# A nanobody interface on the regulatory protein ArsR

The surface that this nanobody covers on ArsR, a regulatory protein from the Bacillus cereus group, has three parts: the end of a helix and the acidic loop after it, the face of a second helix, and a pair of strands with their adjoining loop. All structures and effects on binding described here come from computation, and none has been measured.

Target sequence: MKNLEKYRGFADKLEDFADKLKIMAHPDRLRILNLLMEGDSKNGKQIYKELNMAQSTLSQHLTKLRMHQLIYGRRKGVEIYYDINDSLVCKVIGILSEDSSKKKAV

Starting nanobody: QVQLQESGGGLVQPGGSLRLSCAASGFTGEPLRESWVRQAPGEGREWVSSIYFGGGYIFYAKSVKGRFTIARDNVKNTLYLLMDSLKSDDTAVYYCAKKTIPSGWRFASWGQGTQVTVSS

In silico complex, binder last:
Amino acid sequence: MKNLEKYRGFADKLEDFADKLKIMAHPDRLRILNLLMEGDSKNGKQIYKELNMAQSTLSQHLTKLRMHQLIYGRRKGVEIYYDINDSLVCKVIGILSEDSSKKKAV
Amino acid sequence: QVQLQESGGGLVQPGGSLRLSCAASGFTGEPLRESWVRQAPGEGREWVSSIYFGGGYIFYAKSVKGRFTIARDNVKNTLYLLMDSLKSDDTAVYYCAKKTIPSGWRFASWGQGTQVTVSS
Repeated sequence: MKNLEKYRGFADKLEDFADKLKIMAHPDRLRILNLLMEGDSKNGKQIYKELNMAQSTLSQHLTKLRMHQLIYGRRKGVEIYYDINDSLVCKVIGILSEDSSKKKAV
Repeated sequence: QVQLQESGGGLVQPGGSLRLSCAASGFTGEPLRESWVRQAPGEGREWVSSIYFGGGYIFYAKSVKGRFTIARDNVKNTLYLLMDSLKSDDTAVYYCAKKTIPSGWRFASWGQGTQVTVSS
């Protein structure tokens, strides 16, 4: 019983990972996630200004990221503030950014 | 419950250096992101730096890049912020924050912070 549940659990995790990767696979969504890696939550105005992205385009991407729980939105007054809500996202973006800025003692 | 305690602040002249420390206790989850955030009087909160996965990836605000260094001692479970070339604009209360998953997006606490004052 436990071994079968373990194998099914792993297969479910792979499907979940693949779904998350499909959602991330867009240049605009990667730019949004990379900006959010900085760690302080941002509202839509802050994001579109930083990325020079049209508000309607940004809204569609934020909705898709939020719907798949890759980001979290918290309402504060009339604004919604976003932050990353998934560790796979952080690992993927971290790997993608290694070539440009990473300085670690090895 | 996570307890965070910041220390190492003080009064320093422009161009000076300080090292801030953040001791964490009560933590049982894997760290996703650990951050330094600062707040000057009458200002909103400003993100300073983050370190992911206990040292895997590091990010800095543009205003501090090249002057500040975030670091972590995994044995002591302590987060550091090494601040060099300090300016009056760096005057603020500095807070550390820790974020874990899957327990949700929570800063564990905003302790009392540690005051950094850069006076010319």

Residues are numbered sequentially along each chain, not by an antibody scheme. At the start, the binder's L32, Y52, F53, Y57 and F59 cover the helical surface around target M37, C90 and G94. Framework residues R45 and W47 meet the target loop from E38 to D40. Binder R33 and K99 form salt bridges with target D83, while binder I101 and W105 rest on target N85 and Y72, respectively. Each design is made from the running best and compared with it.

## CDR2 and the helical face

The first design combines G55Q and G56A and is predicted to bind about as tightly as the start. Neither glycine has a lasting contact, and their replacements only graze target K104 and K102, respectively. Such peripheral contact appears to add little, and the edits are not kept.

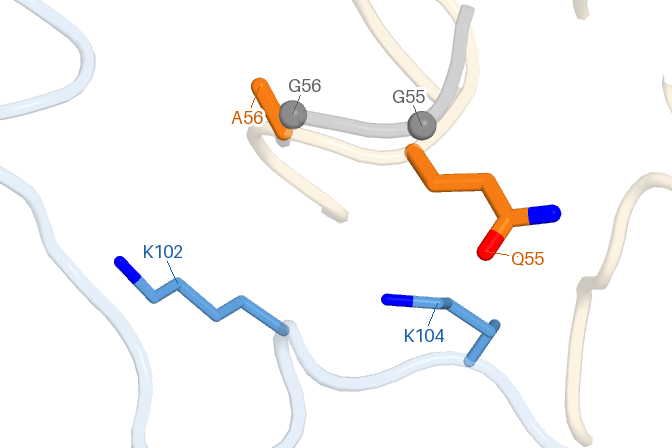
G55Q and G56A near target K102 and K104, with old side chains in gray, new ones in orange and target residues in blue. The close-ups each come from a single predicted structure, whose polar contacts are dashed; only those that persist from model to model count as bonds in the text.

L32Y with G56Q also leaves predicted binding about unchanged. The leucine lies against target S87 and C90, whereas the tyrosine keeps only C90, and Q56 finds no partner. The binder shifts, separating its W47 from target G39 and its I101 from target N85. The start remains the running best.

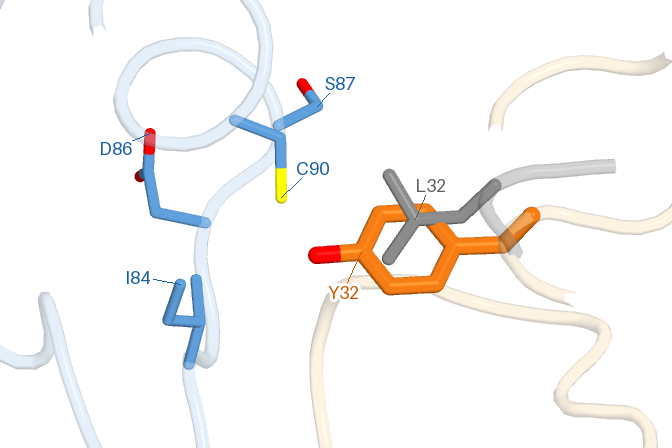
L32Y beside target I84, D86, S87 and C90.

Pairing G56Y with F59I gives a far poorer predicted binder. F59 originally covers target M37, a favorable pairing of an aromatic ring with methionine, while G56 is free of the target. The variant cannot be placed reliably, so loss of the ring and added bulk at 56 are both possible causes.

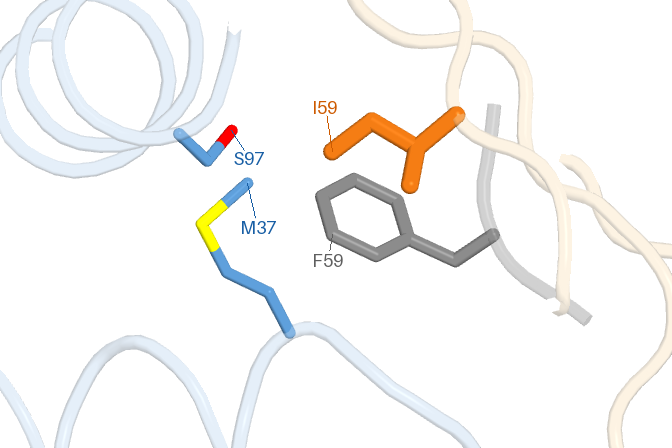
F59I with target M37 and S97.

With Y52V and Y57W, the nanobody is predicted to bind far more weakly, and its position becomes uncertain. In the running best, Y52 hydrogen bonds to the backbone of target M37 and packs against M37 and C90, while Y57 lies along target G94, I95 and E98. Valine has neither the reach nor the hydroxyl of tyrosine, which could explain the loss, although the larger ring at 57 may contribute.

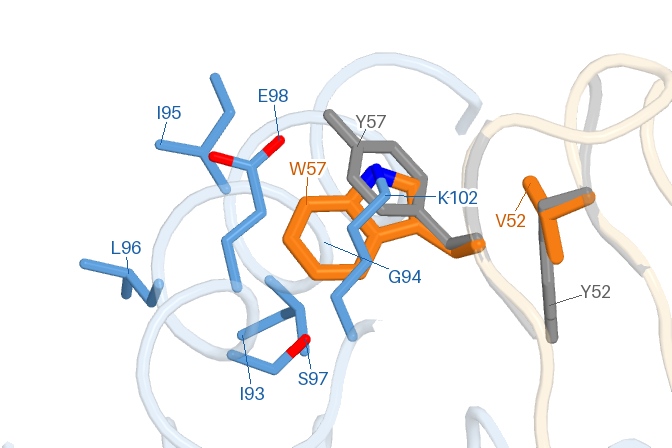
Y57W and Y52V laid onto the earlier pose, with target I93 to E98 and K102.

A design carrying S50G, Y52V, F53I and I101F is a poorer predicted binder. Besides removing Y52, it alters a light contact of S50 with target E38, the packing of F53 on target C90 and K91, and that of I101 on target N85. No dependable complex emerges, and the effects of the edits cannot be separated.

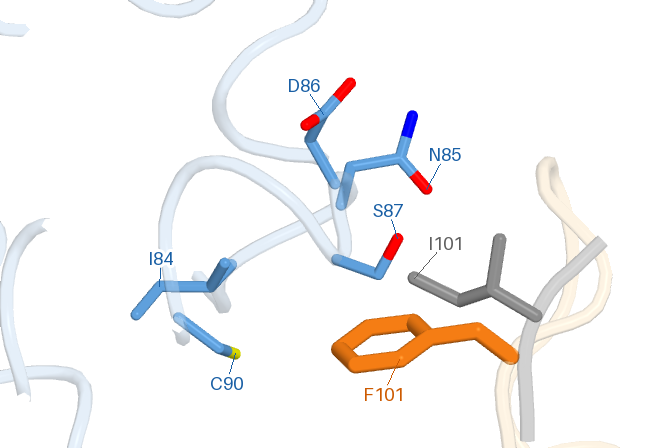
I101F beside target I84 to S87 and C90.

## The strands and the acidic loop

The combination of G56S, K99R, I101V and R106P yields a better predicted binder. R99 preserves the salt bridge to target D83 and adds a hydrogen bond to the backbone of target I84, as arginine's several donor groups allow. P106 rests against target R74, where the former arginine made no lasting contact and may have been repelled. V101 trades packing on target N85 for a light touch on S87, and S56 stays clear of the target. The gain plausibly comes from 99 or 106, though neither is isolated. All four edits pass into the running best.

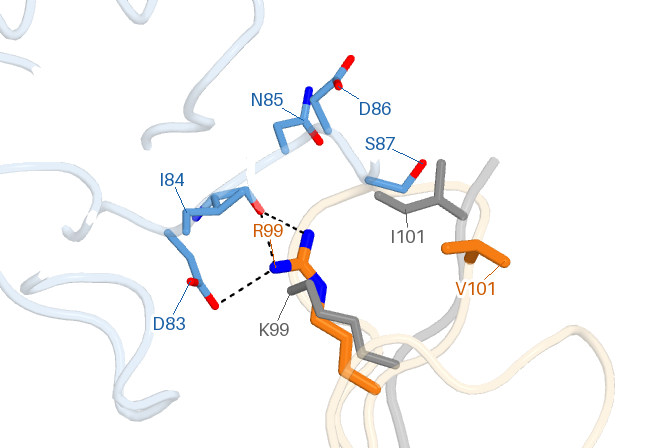
K99R and I101V along target D83 to S87.

R33E with S35T is predicted to bind far more weakly, with no well-defined binding position. R33 had packed on target G39 and paired with target D83, whereas S35 only skimmed target E38 and G39. The charge reversal is the likelier cause, since it puts a carboxylate beside an acidic surface.

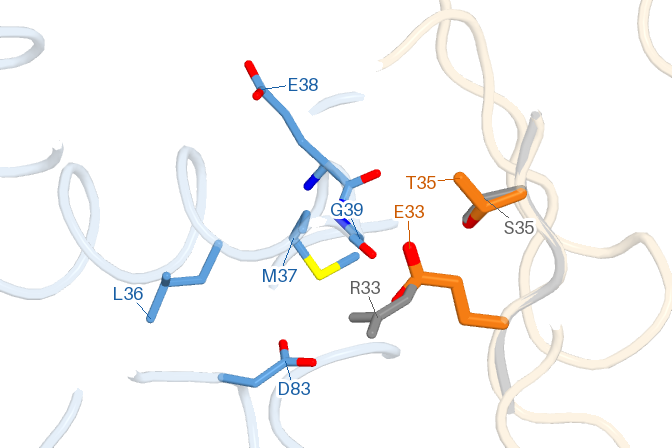
R33E and S35T laid onto the earlier pose, near target L36 to G39 and D83.

Introducing S50K and W105I produces a far poorer predicted binder. In the running best, S50 hydrogen bonds to the backbone of target E38, and W105 spreads over a target patch that includes Y72, R74, Y81 and D83. A lysine may not fit in the serine's space, and isoleucine offers less surface than tryptophan, but the modelled complex is too uncertain to confirm either idea.

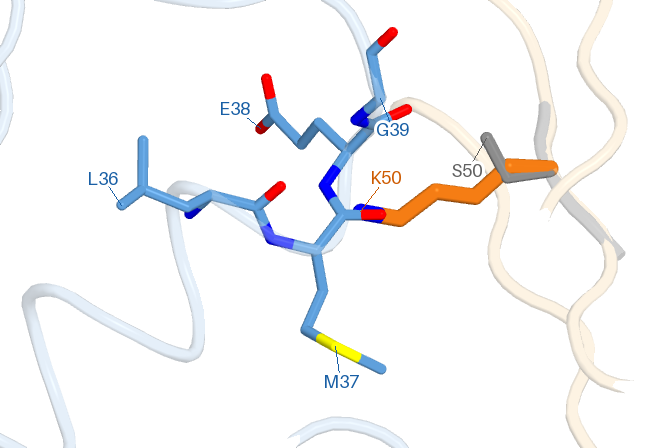
S50K laid onto the earlier pose, beside target L36 to G39.

## The M37 and C90 patch and its flanks

The design with Y52W, I58K, R99L and W105I is predicted to bind more weakly. W52 keeps the tyrosine's contacts and also reaches target I84, while K58 loses a faint contact with target E98. L99 gives up the arginine's polar bonds, and I105 retains only target Y72. As the binder moves, its P106 gains a backbone hydrogen bond to target R74, but its R45 and W47 lose their bonds to the acidic loop. The changes are too widespread to assign to one edit.

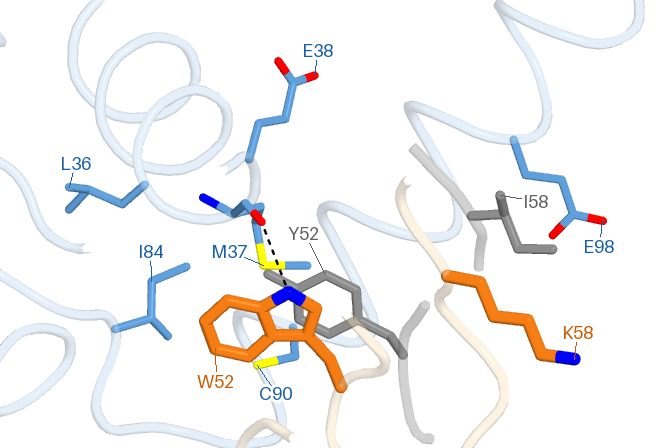
Y52W and I58K with target M37, I84, C90 and E98.

Together, S56W, Y57F, S103R and P106L make a poorer predicted binder. W56 gains packing on target K91, but F57 no longer reaches target E98, R103 loses a slight contact with target N85, and L106 leaves target R74. The binder shifts, and its W47 loses the hydrogen bond to target E38. The new packing apparently fails to offset these losses.

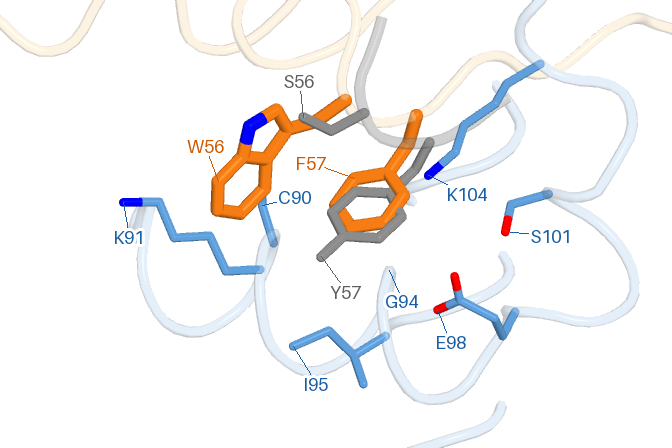
Y57F and S56W along target K91, G94, I95 and E98.

Y52F combined with R99K is predicted to bind more weakly. F52 packs on target M37, I84 and C90, and K99 still pairs with target D83, but the hydrogen bonds to the backbones of target M37 and I84 disappear. Binder L32 also leaves target S87 and C90, although binder R33 gains bonds to target L36 and G39. Even conservative edits can remove a well-placed donor, which may be the cost here.

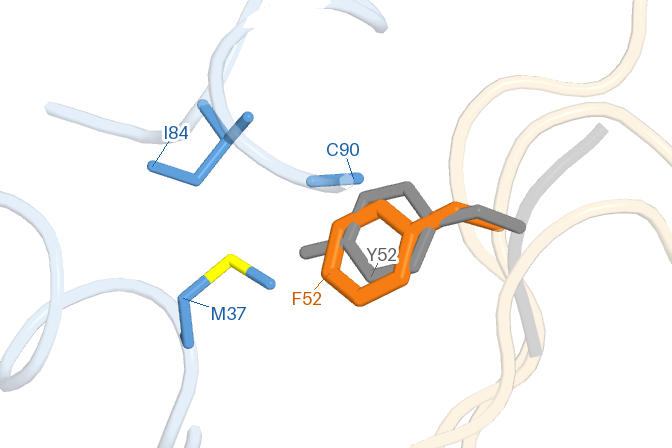
Y52F with target M37, I84 and C90, the old binder laid onto the new pose.

With Y52W and S103H, the design is a far poorer predicted binder. W52 again keeps the bond to target M37 and adds target I84, while H103 loses only a marginal contact with target N85. These local changes do not explain so large a drop. The accompanying shift may: binder L32 comes off target S87 and C90, and binder R45 loses its salt bridge with target D40.

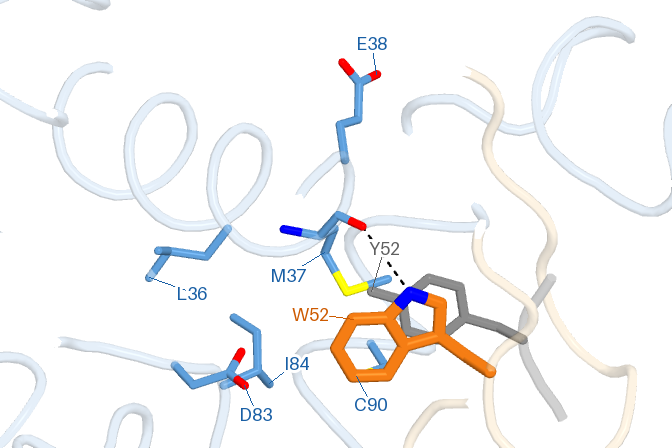
Y52W among target L36 to E38, D83, I84 and C90.

P31T paired with F53L is predicted to bind more tightly. Position 31 has no lasting contact before or after, and L53 covers target S87, C90 and K91 just as the phenylalanine did. The binder resettles, bringing L32 to target I84, F59 to target E38 and R99 into a hydrogen bond with target N85, while its R45 and W47 lose their bonds to the acidic loop. The smaller leucine may permit better seating, or removing proline may relax CDR1. Both edits are carried forward.

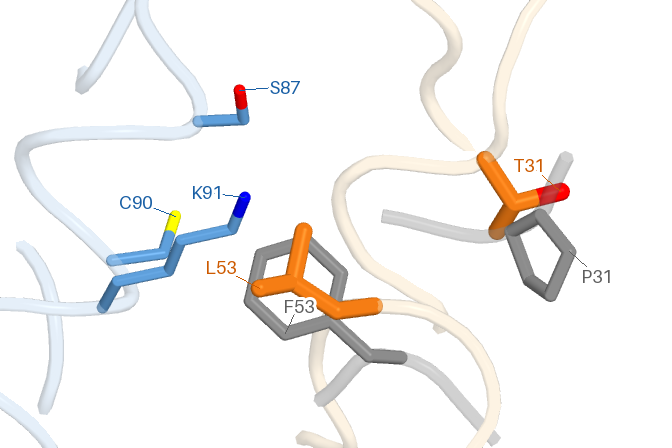
F53L and P31T with target S87, C90 and K91.

## CDR3 and the edges of the site

R99L with W105K gives a better predicted binder. L99 loses the salt bridge and hydrogen bonds, only brushing target D83 and I84, and K105 keeps just target Y72 from the tryptophan's broad footprint. The binder shifts, however, and the backbones of its G104 and P106 form hydrogen bonds with target N85 and R74, respectively. These bonds may outweigh the lost side-chain contacts. R99L appeared earlier in a poorer design, so its value may depend on the surrounding sequence. Both edits join the running best.

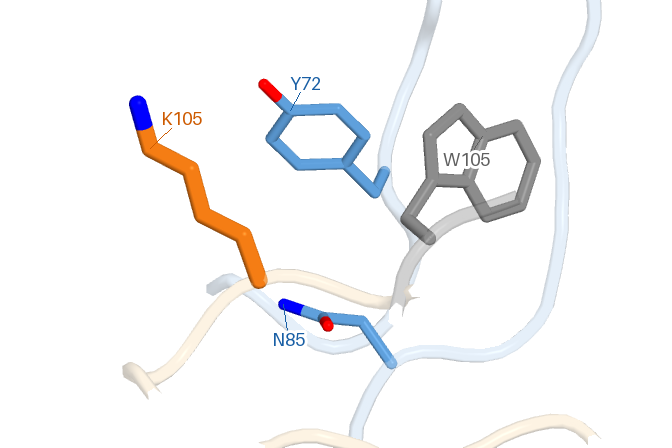
W105K with target Y72 and N85, the old binder laid onto the new pose.

After F59N and T100D, the nanobody is predicted to bind more tightly. F59 had lain against target M37, E38 and S97, yet N59 has no persistent contact, nor does either residue at 100. The benefit may be indirect, since binder E30 gains a hydrogen bond to target S87 and binder R33 gains bonds to the backbones of target L36 and E38. This design becomes the running best.

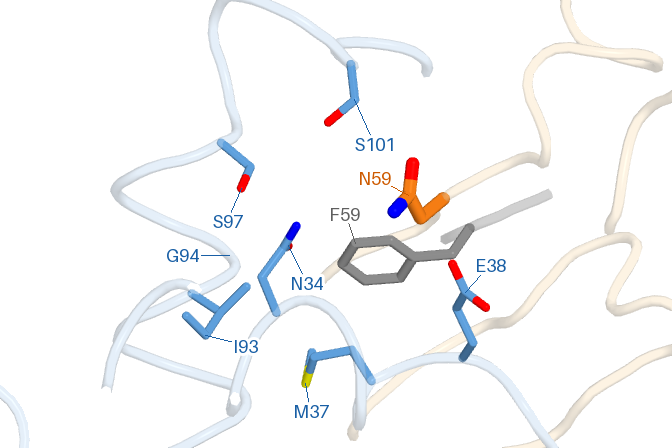
F59N near target M37, E38, G94 and S97.

## CDR1 and CDR2 across the helices and loops

Y52W together with Y57T makes a far poorer predicted binder. W52 once more adds target I84 to the tyrosine's contacts, but T57 keeps only target M37, uncovering G94 and S97. In the shifted complex, binder R33 loses its backbone hydrogen bonds, although binder N59 gains one to target M37. Both a displacing tryptophan and the loss of a flat ring over the target's glycine are plausible causes.

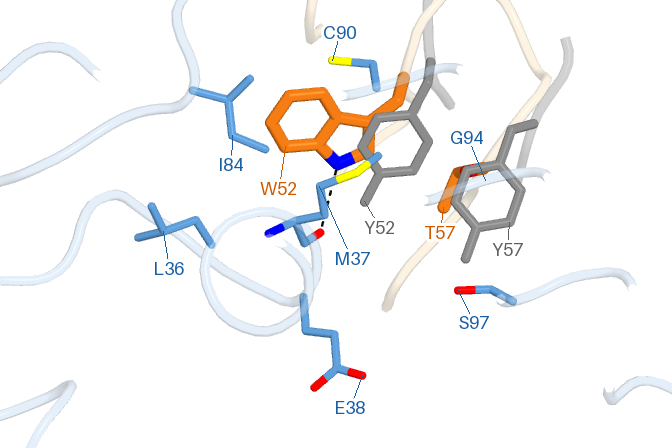
Y57T and Y52W with target M37, I84, C90, G94 and S97.

The design bearing L32G and L53I is predicted to bind far more weakly and has no reliable placement. L32 had lined target I84 to S87, with L53 beside it on target S87, C90 and K91. Glycine removes one side chain and isoleucine moves the other's branch toward the backbone, probably disrupting this continuous packing.

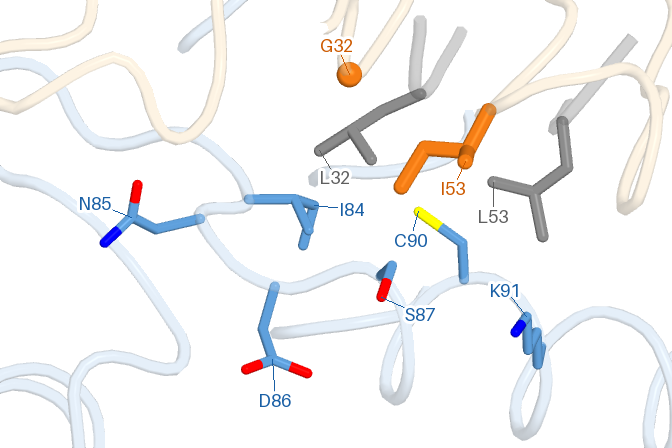
L32G and L53I against target I84 to S87, C90 and K91.

Combining E30D, S35K, S50Y and Y52D results in a far poorer predicted binder, again without a trustworthy complex. The edits shorten the partner of target S87, enlarge two serines lying close to target G39, and replace the ring on target M37 and C90 with a charge. Crowding and lost hydrophobic packing could both contribute.

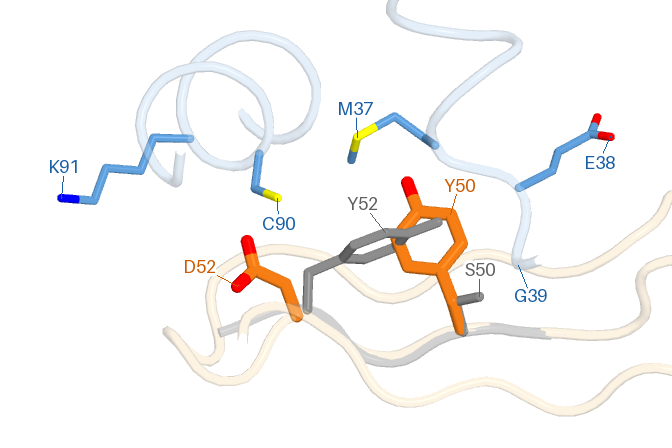
Y52D and S50Y laid onto the earlier pose, with target M37 to G39, C90 and K91.

R33I with S50D is predicted to bind far more weakly, and its position is unresolved. Isoleucine cannot reproduce the salt bridge from R33 to target D83 or its hydrogen bonds to target L36 and E38. S50 only grazed target M37 and G39, but an aspartate there may be repelled by the acidic loop.

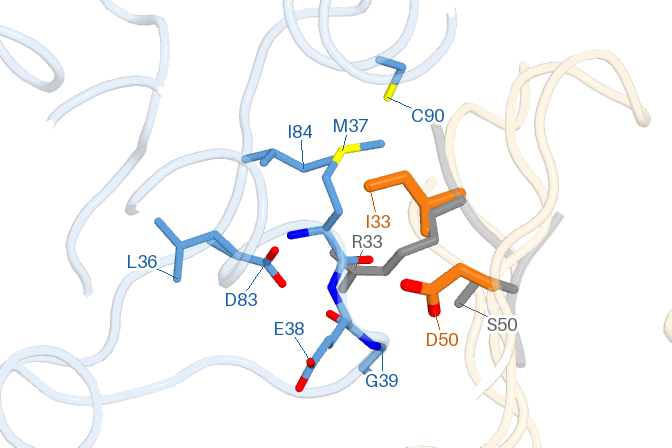
R33I and S50D laid onto the earlier pose, with target L36 to G39 and D83.

## The interface as a whole

The best design overall is the one completed by F59N and T100D. It is a far better predicted binder than the start, with a confidently modelled interface, and its net edits are P31T, F53L, G56S, F59N, K99L, T100D, I101V, W105K and R106P.

Final nanobody: QVQLQESGGGLVQPGGSLRLSCAASGFTGETLRESWVRQAPGEGREWVSSIYLGGSYINYAKSVKGRFTIARDNVKNTLYLLMDSLKSDDTAVYYCAKLDVPSGKPFASWGQGTQVTVSS

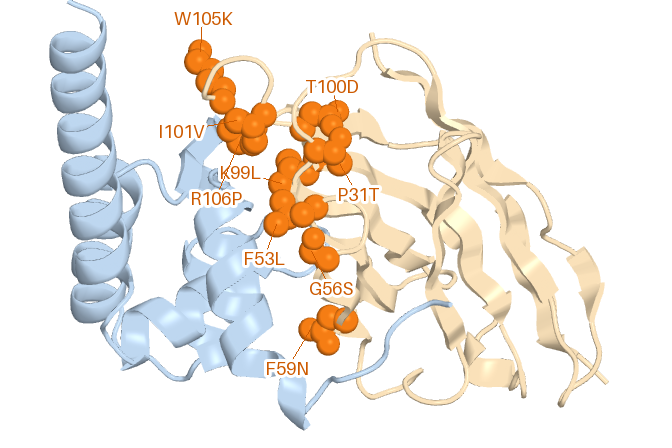
The final complex, with the target in pale blue, the binder in pale orange and side chains that differ from the start as orange spheres.

On the helical face and its adjoining loop, the predictions favor hydrophobic side chains of matched size. Binder Y52 covers target M37 and C90 while bonding to the backbone, binder Y57 lies over target G94, and leucines at binder positions 32 and 53 follow the target from I84 to K91. Binder E30 adds a hydrogen bond to target S87.

At the acidic surface, they favor arginine at binder position 33, which links target D83 to the backbone around E38, supported by framework R45 on target D40 and framework W47 on target E38. Along the strands, they favor a CDR3 with L99, K105 and P106 that bonds through its backbone to target R74 and N85. Neither a salt bridge at 99 nor a ring at 59 or 105 is required of the binder.

The predictions argue against replacing binder R33 or Y52, stripping the side chain from 32, or putting large or charged residues at 35 and 50, although each of these changes was made alongside others. Extra local contact is a poor guide by itself, because an edit can move the whole nanobody and change bonds elsewhere on the target.